Researcher: The target is a porin family protein from Muribaculaceae, with this sequence: MKNTIISLLLAMAGVAAQAQVGDWSVGAQMNFGSKNSMAGIGAQVQVEIAQHLRVAPEFIYYFKDNGVKDYNVNLNAQYVIGTGAPGLNVYPIAGLTYAHFSEDALYGSDTFNRVGANVGCGVEYNISGSPISFFAEERVQILKDWTQSVTTFGIKYKF

The starting design is a helical minibinder of 92 residues: SEVLTLAIITIALAFIILHLYLAAILDAADYKDDVAKIEEKRKNGEISDDEAERQLKEAYDRYEGRKRRIERNMKKYTKLFTYNLKRLLKAQ

Here is the predicted structure of the unmutated complex.
Amino acid sequence: MKNTIISLLLAMAGVAAQAQVGDWSVGAQMNFGSKNSMAGIGAQVQVEIAQHLRVAPEFIYYFKDNGVKDYNVNLNAQYVIGTGAPGLNVYPIAGLTYAHFSEDALYGSDTFNRVGANVGCGVEYNISGSPISFFAEERVQILKDWTQSVTTFGIKYKF
Amino acid sequence: SEVLTLAIITIALAFIILHLYLAAILDAADYKDDVAKIEEKRKNGEISDDEAERQLKEAYDRYEGRKRRIERNMKKYTKLFTYNLKRLLKAQ
């Protein structure tokens, strides 16, 4: 699990570096879900592929207290809109989500998967003269039987 | 800076309020779905009428519990948001 997560993050960062597109960022985040998991940690890479348009692969690991572990892989598009205030942007989000559920059982674990969609929005504040930005996102993950709202708070570094 | 700190806190509280609002909508939808599934099982003979009524009460109790928790948190975070927004506007 840890090696797979680390490998995925490195692959996402490697793809972004090889793409030779505009600006790109790597962020660390906390995630809060309304239905299955209350808290998690995650990372996303934001790659500008055209003016105002970013593609953001994202990975989230949710902590659970009762032996259920969830992880969530996303591929989101973000359209960046300036607010008129320096460094402050908003961005609608649309994307695809893959959720993996694993439950501990007495004699093994049960697993199942869901594929669905993300719809939401975010705000970011880019600190003047610094590669550091803060961001927050709110989305609805549309998953059969598991639809939820997810709030994200994070910090990102712009290369 | 005090202005930047207050802005971050105020924006974070706004997102928490939005999260609670969306959670309430989704919670109501989940309750409707739970009721529909229980009624389908009763219609198909998978559960007795007595078992169906027990499951309906459990679904309602879960929904009411979550709803009240969301309402309490909404009141709390709205007060915090208002307080911090006023401080932000005064600090400018």

Where does it sit?

Modeller: Its first helix lies across the target's strands, from Tyr125, Phe134 and Phe153, past the polar Glu138, Ser149 and Thr151, to loops bearing Lys35 and Asp145. All structures and binding outcomes here are computed, not measured.

Researcher: Each round mutates the template, the best binder so far, and is compared with it. Does A12V+A29Y favour binding or disfavour it?

Modeller: Disfavours it, by prediction. Binder Ala12 rests on target Phe153, while binder Ala29 has no steady partner. The variant cannot be placed reliably. Valine may crowd Phe153, but either mutation could be responsible.

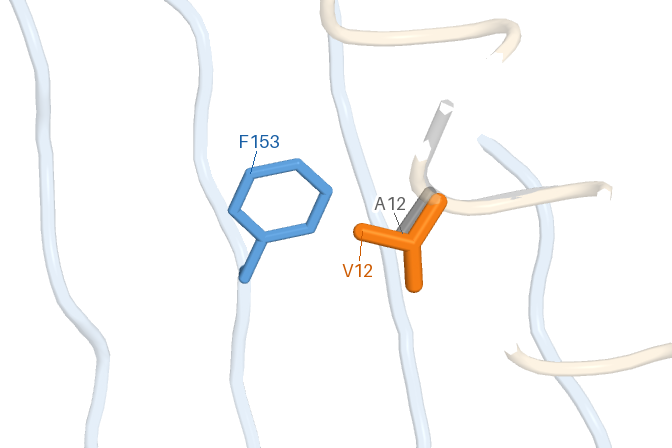
A12V beside target Phe153, with the old side chain gray, the new one orange and the target's residues blue. In every panel, a dashed line is a polar contact in that particular model; the description keeps to bonds found in a majority of the models.

Researcher: What's the binding verdict on A12L+K37N?

Modeller: Unfavourable: much weaker predicted binding, with no dependable pose. Leucine adds still more bulk against target Phe153, and asparagine lacks the charge for binder Lys37's salt bridge to target Asp145. Both could hurt.

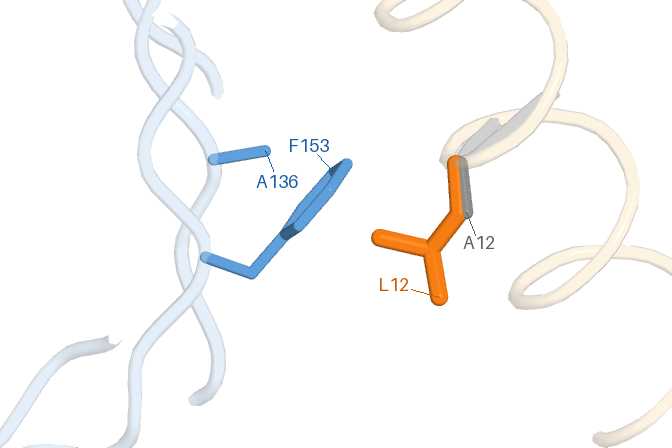
A12L beside target Ala136 and Phe153.

Researcher: What would you expect A23H+L26S to do to binding?

Modeller: Probably weaken it greatly. Binder Leu26 covers target Thr147, Gln148 and Ser149, while binder Ala23 grazes target Ser34 and Ser149. The new pose is uncertain, but serine presumably gives up packing, and histidine may lack room.

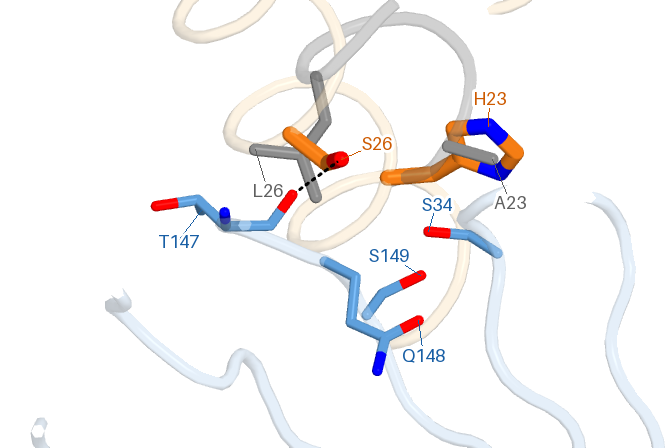
L26S and A23H with target Ser34, Thr147, Gln148 and Ser149.

Researcher: Tell me if L26I+R62Y compromises binding.

Modeller: It doesn't; predicted binding is far stronger, and this becomes the template. Binder Ile26 keeps leucine's partners and adds target Val140, so its branching may fit better. On the binder's second helix, Tyr62 brushes target Asn36, where arginine had no steady contact. Binder His19 also gains target Gly33, and binder Arg66 hydrogen-bonds to the backbone of target Ser34. Neither mutation can take sole credit.

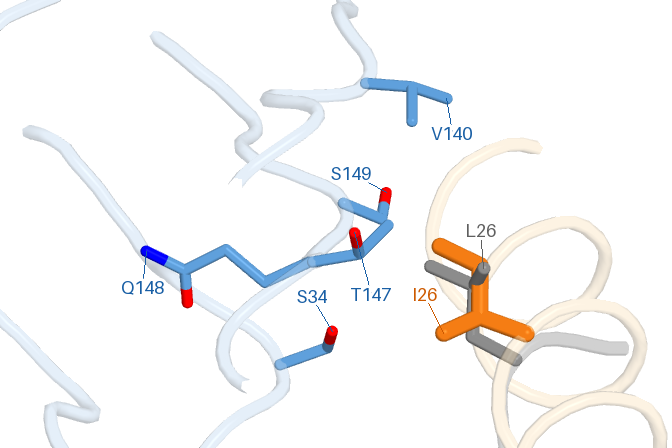
L26I among target Val140, Thr147, Gln148 and Ser149.

Researcher: Suppose F15V+I26Y were present. Would the binder be poorer?

Modeller: Yes, far poorer in the prediction. Binder Phe15 spans target Val123, Ala136, Glu137, Glu138 and Phe153. Valine would cover less, and tyrosine may be too large for Ile26's place near target Val140, though no trustworthy pose confirms this.

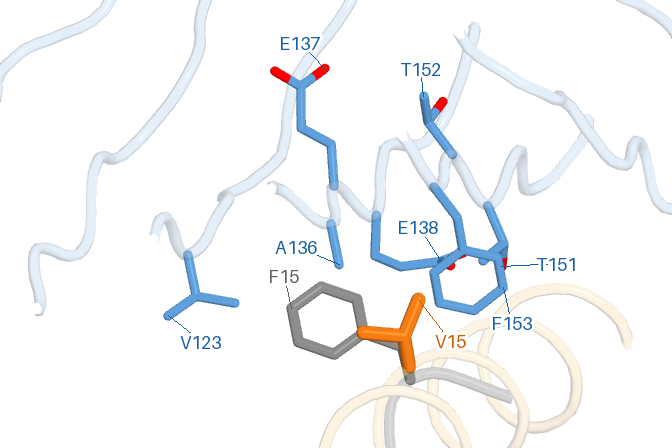
F15V laid onto the earlier design's pose, near target Val123, Glu138 and Phe153.

Researcher: Is the binder worse than the template after L4V+I8H?

Modeller: Yes, it is predicted to bind worse. Binder Val4 loses leucine's contact with target Tyr125, perhaps for lack of reach. Binder His8 sits against target Phe134, which isoleucine only skimmed, but binder Ile16 loses target Phe153.

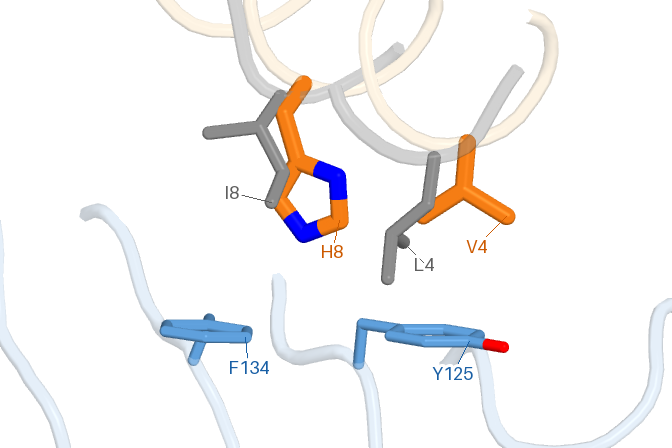
I8H and L4V with target Tyr125 and Phe134.

Researcher: Does F15N+R69M favour binding or disfavour it?

Modeller: Favours it, as modelled, and both mutations carry forward. Binder Asn15 trades phenylalanine's broad packing for hydrogen bonds to the target's Glu137 backbone and Thr151, while still touching Phe153. Binder His19 gains target Val150 but loses Gly33 and its own bond to Thr151. Binder position 69 has no steady contact either way, so the amide's bonds are the likelier explanation, though they are not isolated.

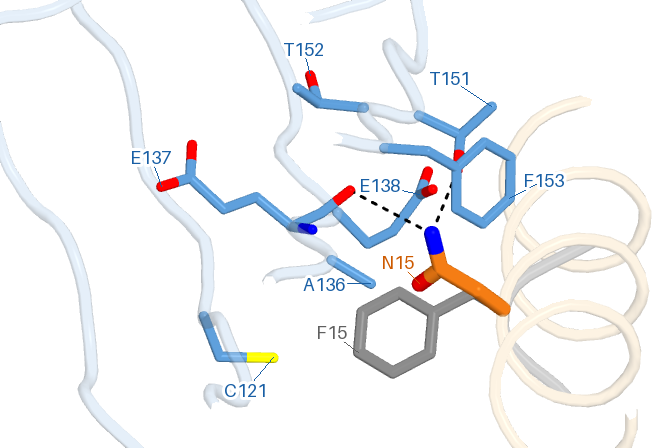
F15N with target Glu137, Thr151 and Phe153.

Researcher: What should I expect from I8R+L22A?

Modeller: Probably much weaker binding. Binder Ile8 meets target Phe134, and binder Leu22 lies against target Glu138 and Val140. No reliable pose emerges; placing a charge by the ring while shrinking leucine plausibly undermines both patches.

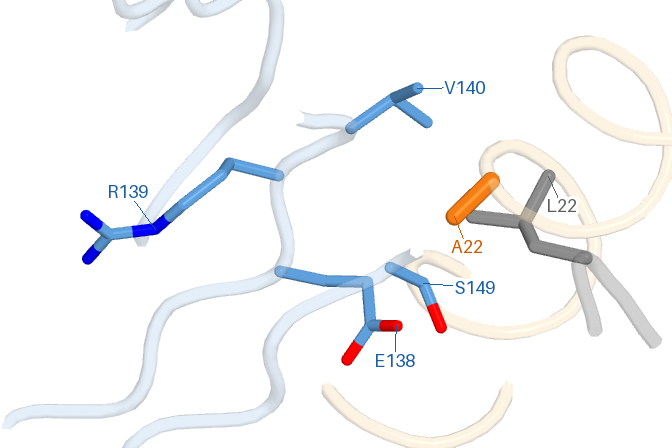
L22A with target Glu138, Arg139, Val140 and Ser149.

Researcher: Tell me if N15I+I26L compromises binding.

Modeller: Yes, predicted binding is compromised. Binder Ile15 keeps target Phe153 but cannot make asparagine's hydrogen bonds, and binder Leu26 loses target Val140. The binder's Ile8 and Ile16 also lose their aromatic partners. New bonds from binder His19 to target Thr151 and binder Arg66 to target Ser37 apparently don't compensate.

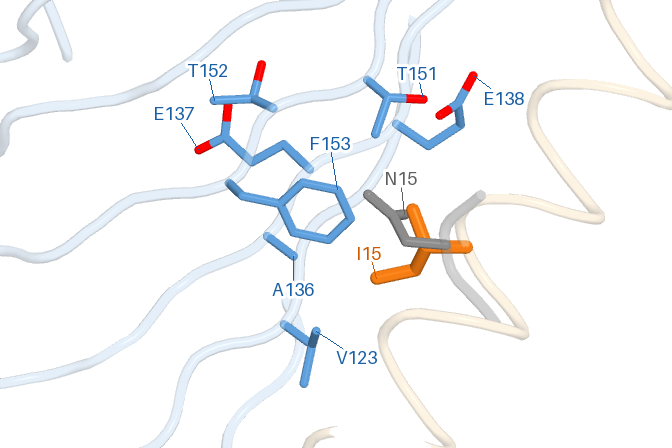
N15I with target Glu137, Thr151 and Phe153.

Researcher: With N15H+A23S, would it become a poorer binder?

Modeller: Yes, a much poorer one is expected, with no convincing placement. Histidine is polar, but its ring may not reproduce asparagine's bonds to target Glu137 and Thr151. Serine could also disturb the spot where binder Ala23 grazes target Ser34 and Ser149.

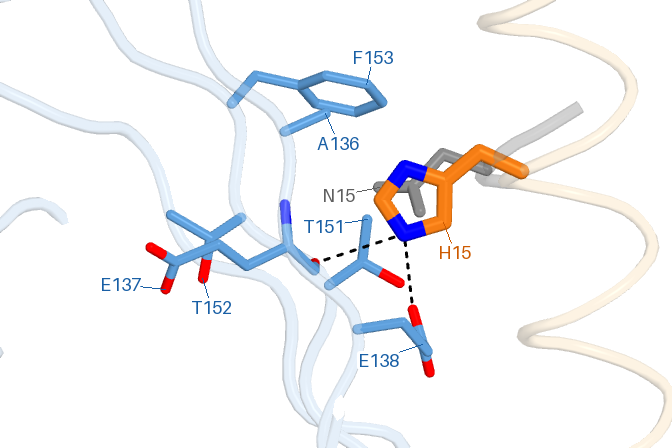
N15H with target Glu137, Thr151 and Phe153.

Researcher: Is A12V+N15F worse than the template?

Modeller: Yes, its computed binding is weaker. Binder Val12 still meets target Phe153, and binder Phe15 regains its broad packing at the cost of asparagine's bonds. Binder His19 gains hydrogen bonds but leaves target Glu138, while binder Leu4 and Ile16 lose target Tyr125 and Phe153. Wider coverage at one position need not improve the whole interface.

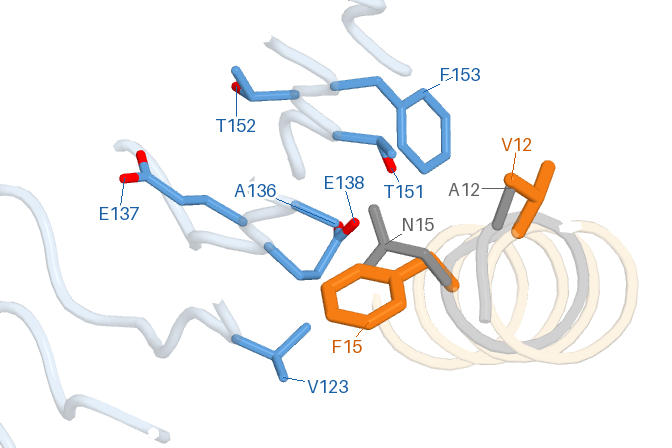
N15F and A12V with target Val123, Glu137, Glu138 and Phe153.

Researcher: Does I8F+I16L favour binding or disfavour it?

Modeller: Neither, it seems from the prediction, so the template stays. Binder Phe8 reaches beyond target Phe134 to Leu88, Val123, Glu124, Tyr125 and Phe135. However, binder Leu16 only brushes target Phe153, which binder Ala12 and Asn15 no longer touch. Gains at one patch may cancel losses at the other.

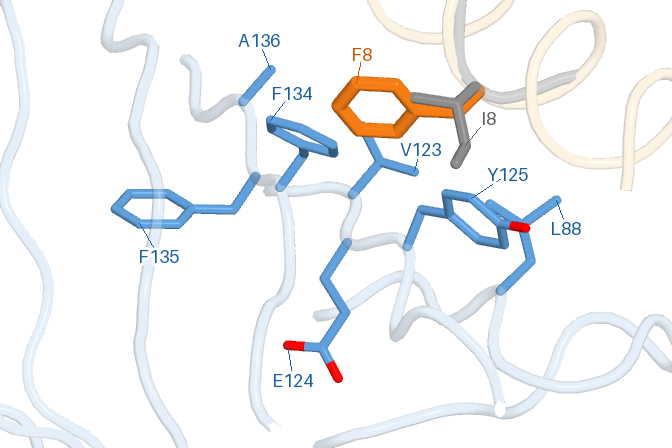
I8F with the old binder laid onto the new pose, near target Leu88, Val123, Tyr125 and Phe134.

Researcher: What's the verdict on I8V+K37Y?

Modeller: Indifferent: no real change in predicted binding, and neither is kept. Binder Val8 makes lighter contact with target Phe134 than isoleucine does. Binder Tyr37 has no steady partner, but Lys37 only grazes target Asp145 in this template, so there may be little to lose.

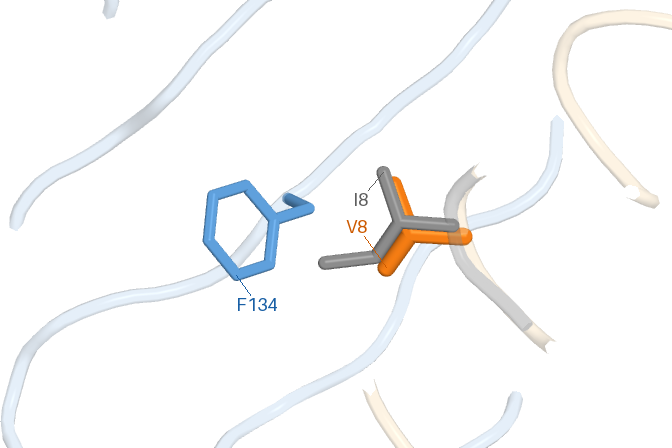
I8V beside target Phe134.

Researcher: What would you expect I26T+R66F to do?

Modeller: Probably weaken binding sharply. Threonine is smaller and more polar than the isoleucine against target Val140, and phenylalanine's side chain cannot replace binder Arg66's bond to the backbone of target Ser34. With the pose unresolved, both explanations remain inferences.

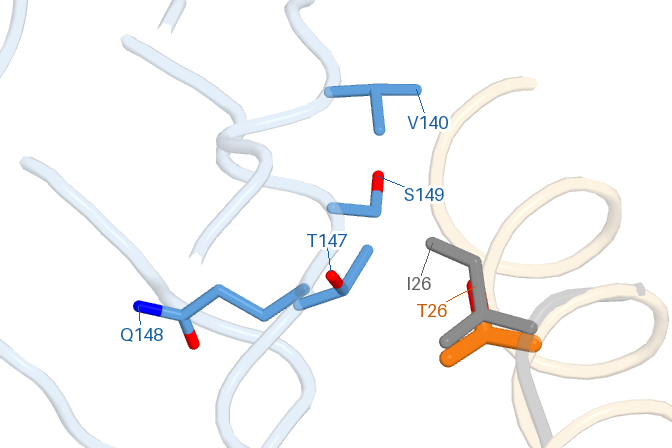
I26T laid onto the earlier design's pose, with target Val140, Thr147, Gln148 and Ser149.

Researcher: Tell me whether I8M+L18I compromises binding.

Modeller: It doesn't; it strengthens modelled binding and becomes the template. Binder Met8 lies against target Phe134 as isoleucine did, while binder Ile18 touches target Glu138 more lightly than leucine did. Flexible methionine may suit the ring, but the contacts don't explain the gain.

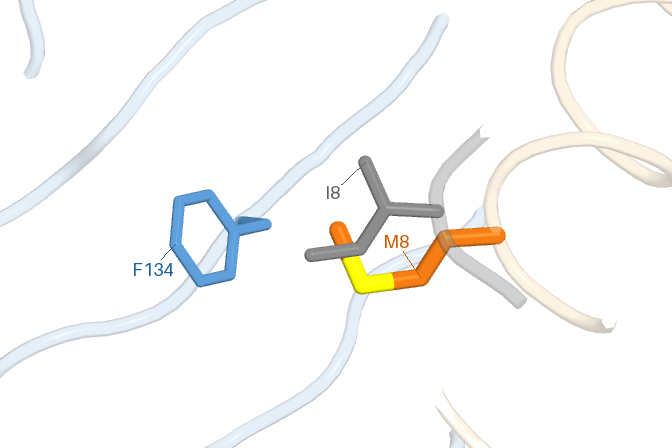
I8M beside target Phe134.

Researcher: Suppose L4A+R66E were present. Would binding be poorer?

Modeller: Yes, by prediction. Binder Ala4 retains target Tyr125, and binder Ile11 gains target Val123, but binder Glu66 merely brushes target Ser34. Glutamate cannot donate a hydrogen bond as arginine does, which may account for the decline.

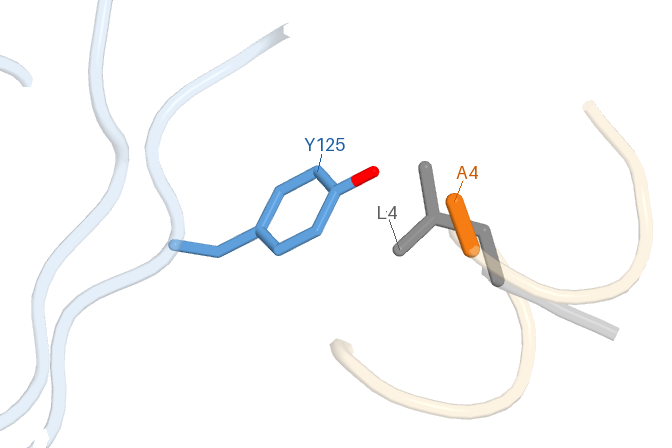
L4A beside target Tyr125.

Researcher: Is the binder worse than the template after L4Q+I16E?

Modeller: Yes, it is expected to bind far worse. Binder Leu4 and Ile16 rest on target Tyr125 and Phe153, respectively. The variant has no settled pose, but burying an amide and a charge against those rings is likely to be costly.

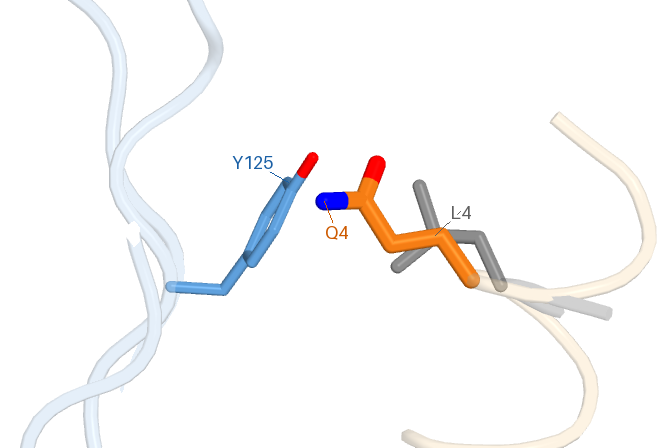
L4Q laid onto the earlier design's pose, beside target Tyr125.

Researcher: Does I18R+R66A favour binding or disfavour it?

Modeller: Strongly disfavours it, as computed. Binder Ile18 lies at the edge of target Glu138, so arginine might seem to offer a salt bridge, but no credible pose supports one. Alanine also removes the side chain that bonds to target Ser34, another possible cause.

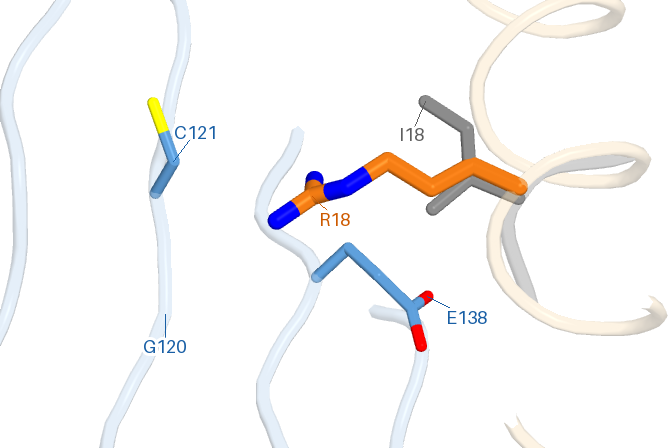
I18R laid onto the earlier design's pose, with target Gly120, Cys121 and Glu138.

Researcher: Which design ranks best overall?

Modeller: The one carrying I8M+F15N+L18I+L26I+R62Y+R69M, with a confidently modelled interface and far better predicted binding than the start: SEVLTLAMITIALANIIIHLYLAAIIDAADYKDDVAKIEEKRKNGEISDDEAERQLKEAYDYYEGRKRMIERNMKKYTKLFTYNLKRLLKAQ

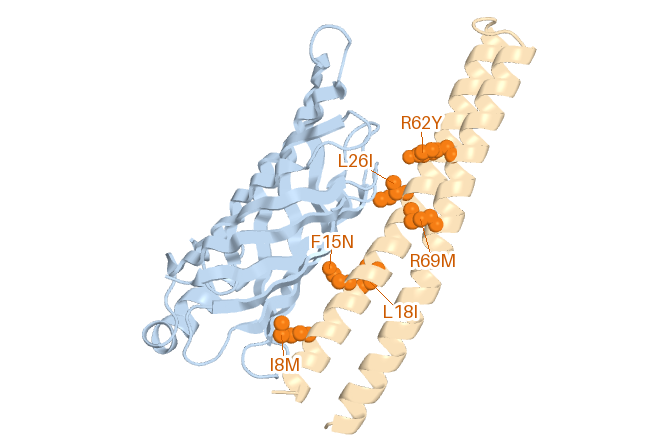
The final complex, with the target pale blue, the binder pale orange and side chains that differ from the start as orange spheres.

Researcher: What does this target want from a binder?

Modeller: Mutations come in pairs here, so individual preferences are inferred. The predictions favour nonpolar side chains on the target's aromatic patch: binder Leu4 on Tyr125, Met8 on Phe134, and a small Ala12 with Ile16 on Phe153. Position 8 appears to tolerate several hydrophobic shapes.

Mid-helix, they favour specific hydrogen bonds, from binder Asn15 to the target's Glu137 backbone and Thr151. Binder His19, never varied, bonds to target Glu138 and Ser149. Beyond it they favour aliphatic packing, with binder Leu22 on target Glu138 and Val140, and binder Ile26 along target Thr147 to Ser149. At the loops, binder Arg66 bonds to target Ser34's backbone, while binder Asp30 and Lys37 pair with target Lys35 and Asp145, though Lys37 seems replaceable.

On the binder, the predictions argue against polar or charged residues at 4, 8 and 16, extra bulk at 12 and 23, a shortened 22, polar or aromatic residues at 26, and giving up Asn15 or Arg66.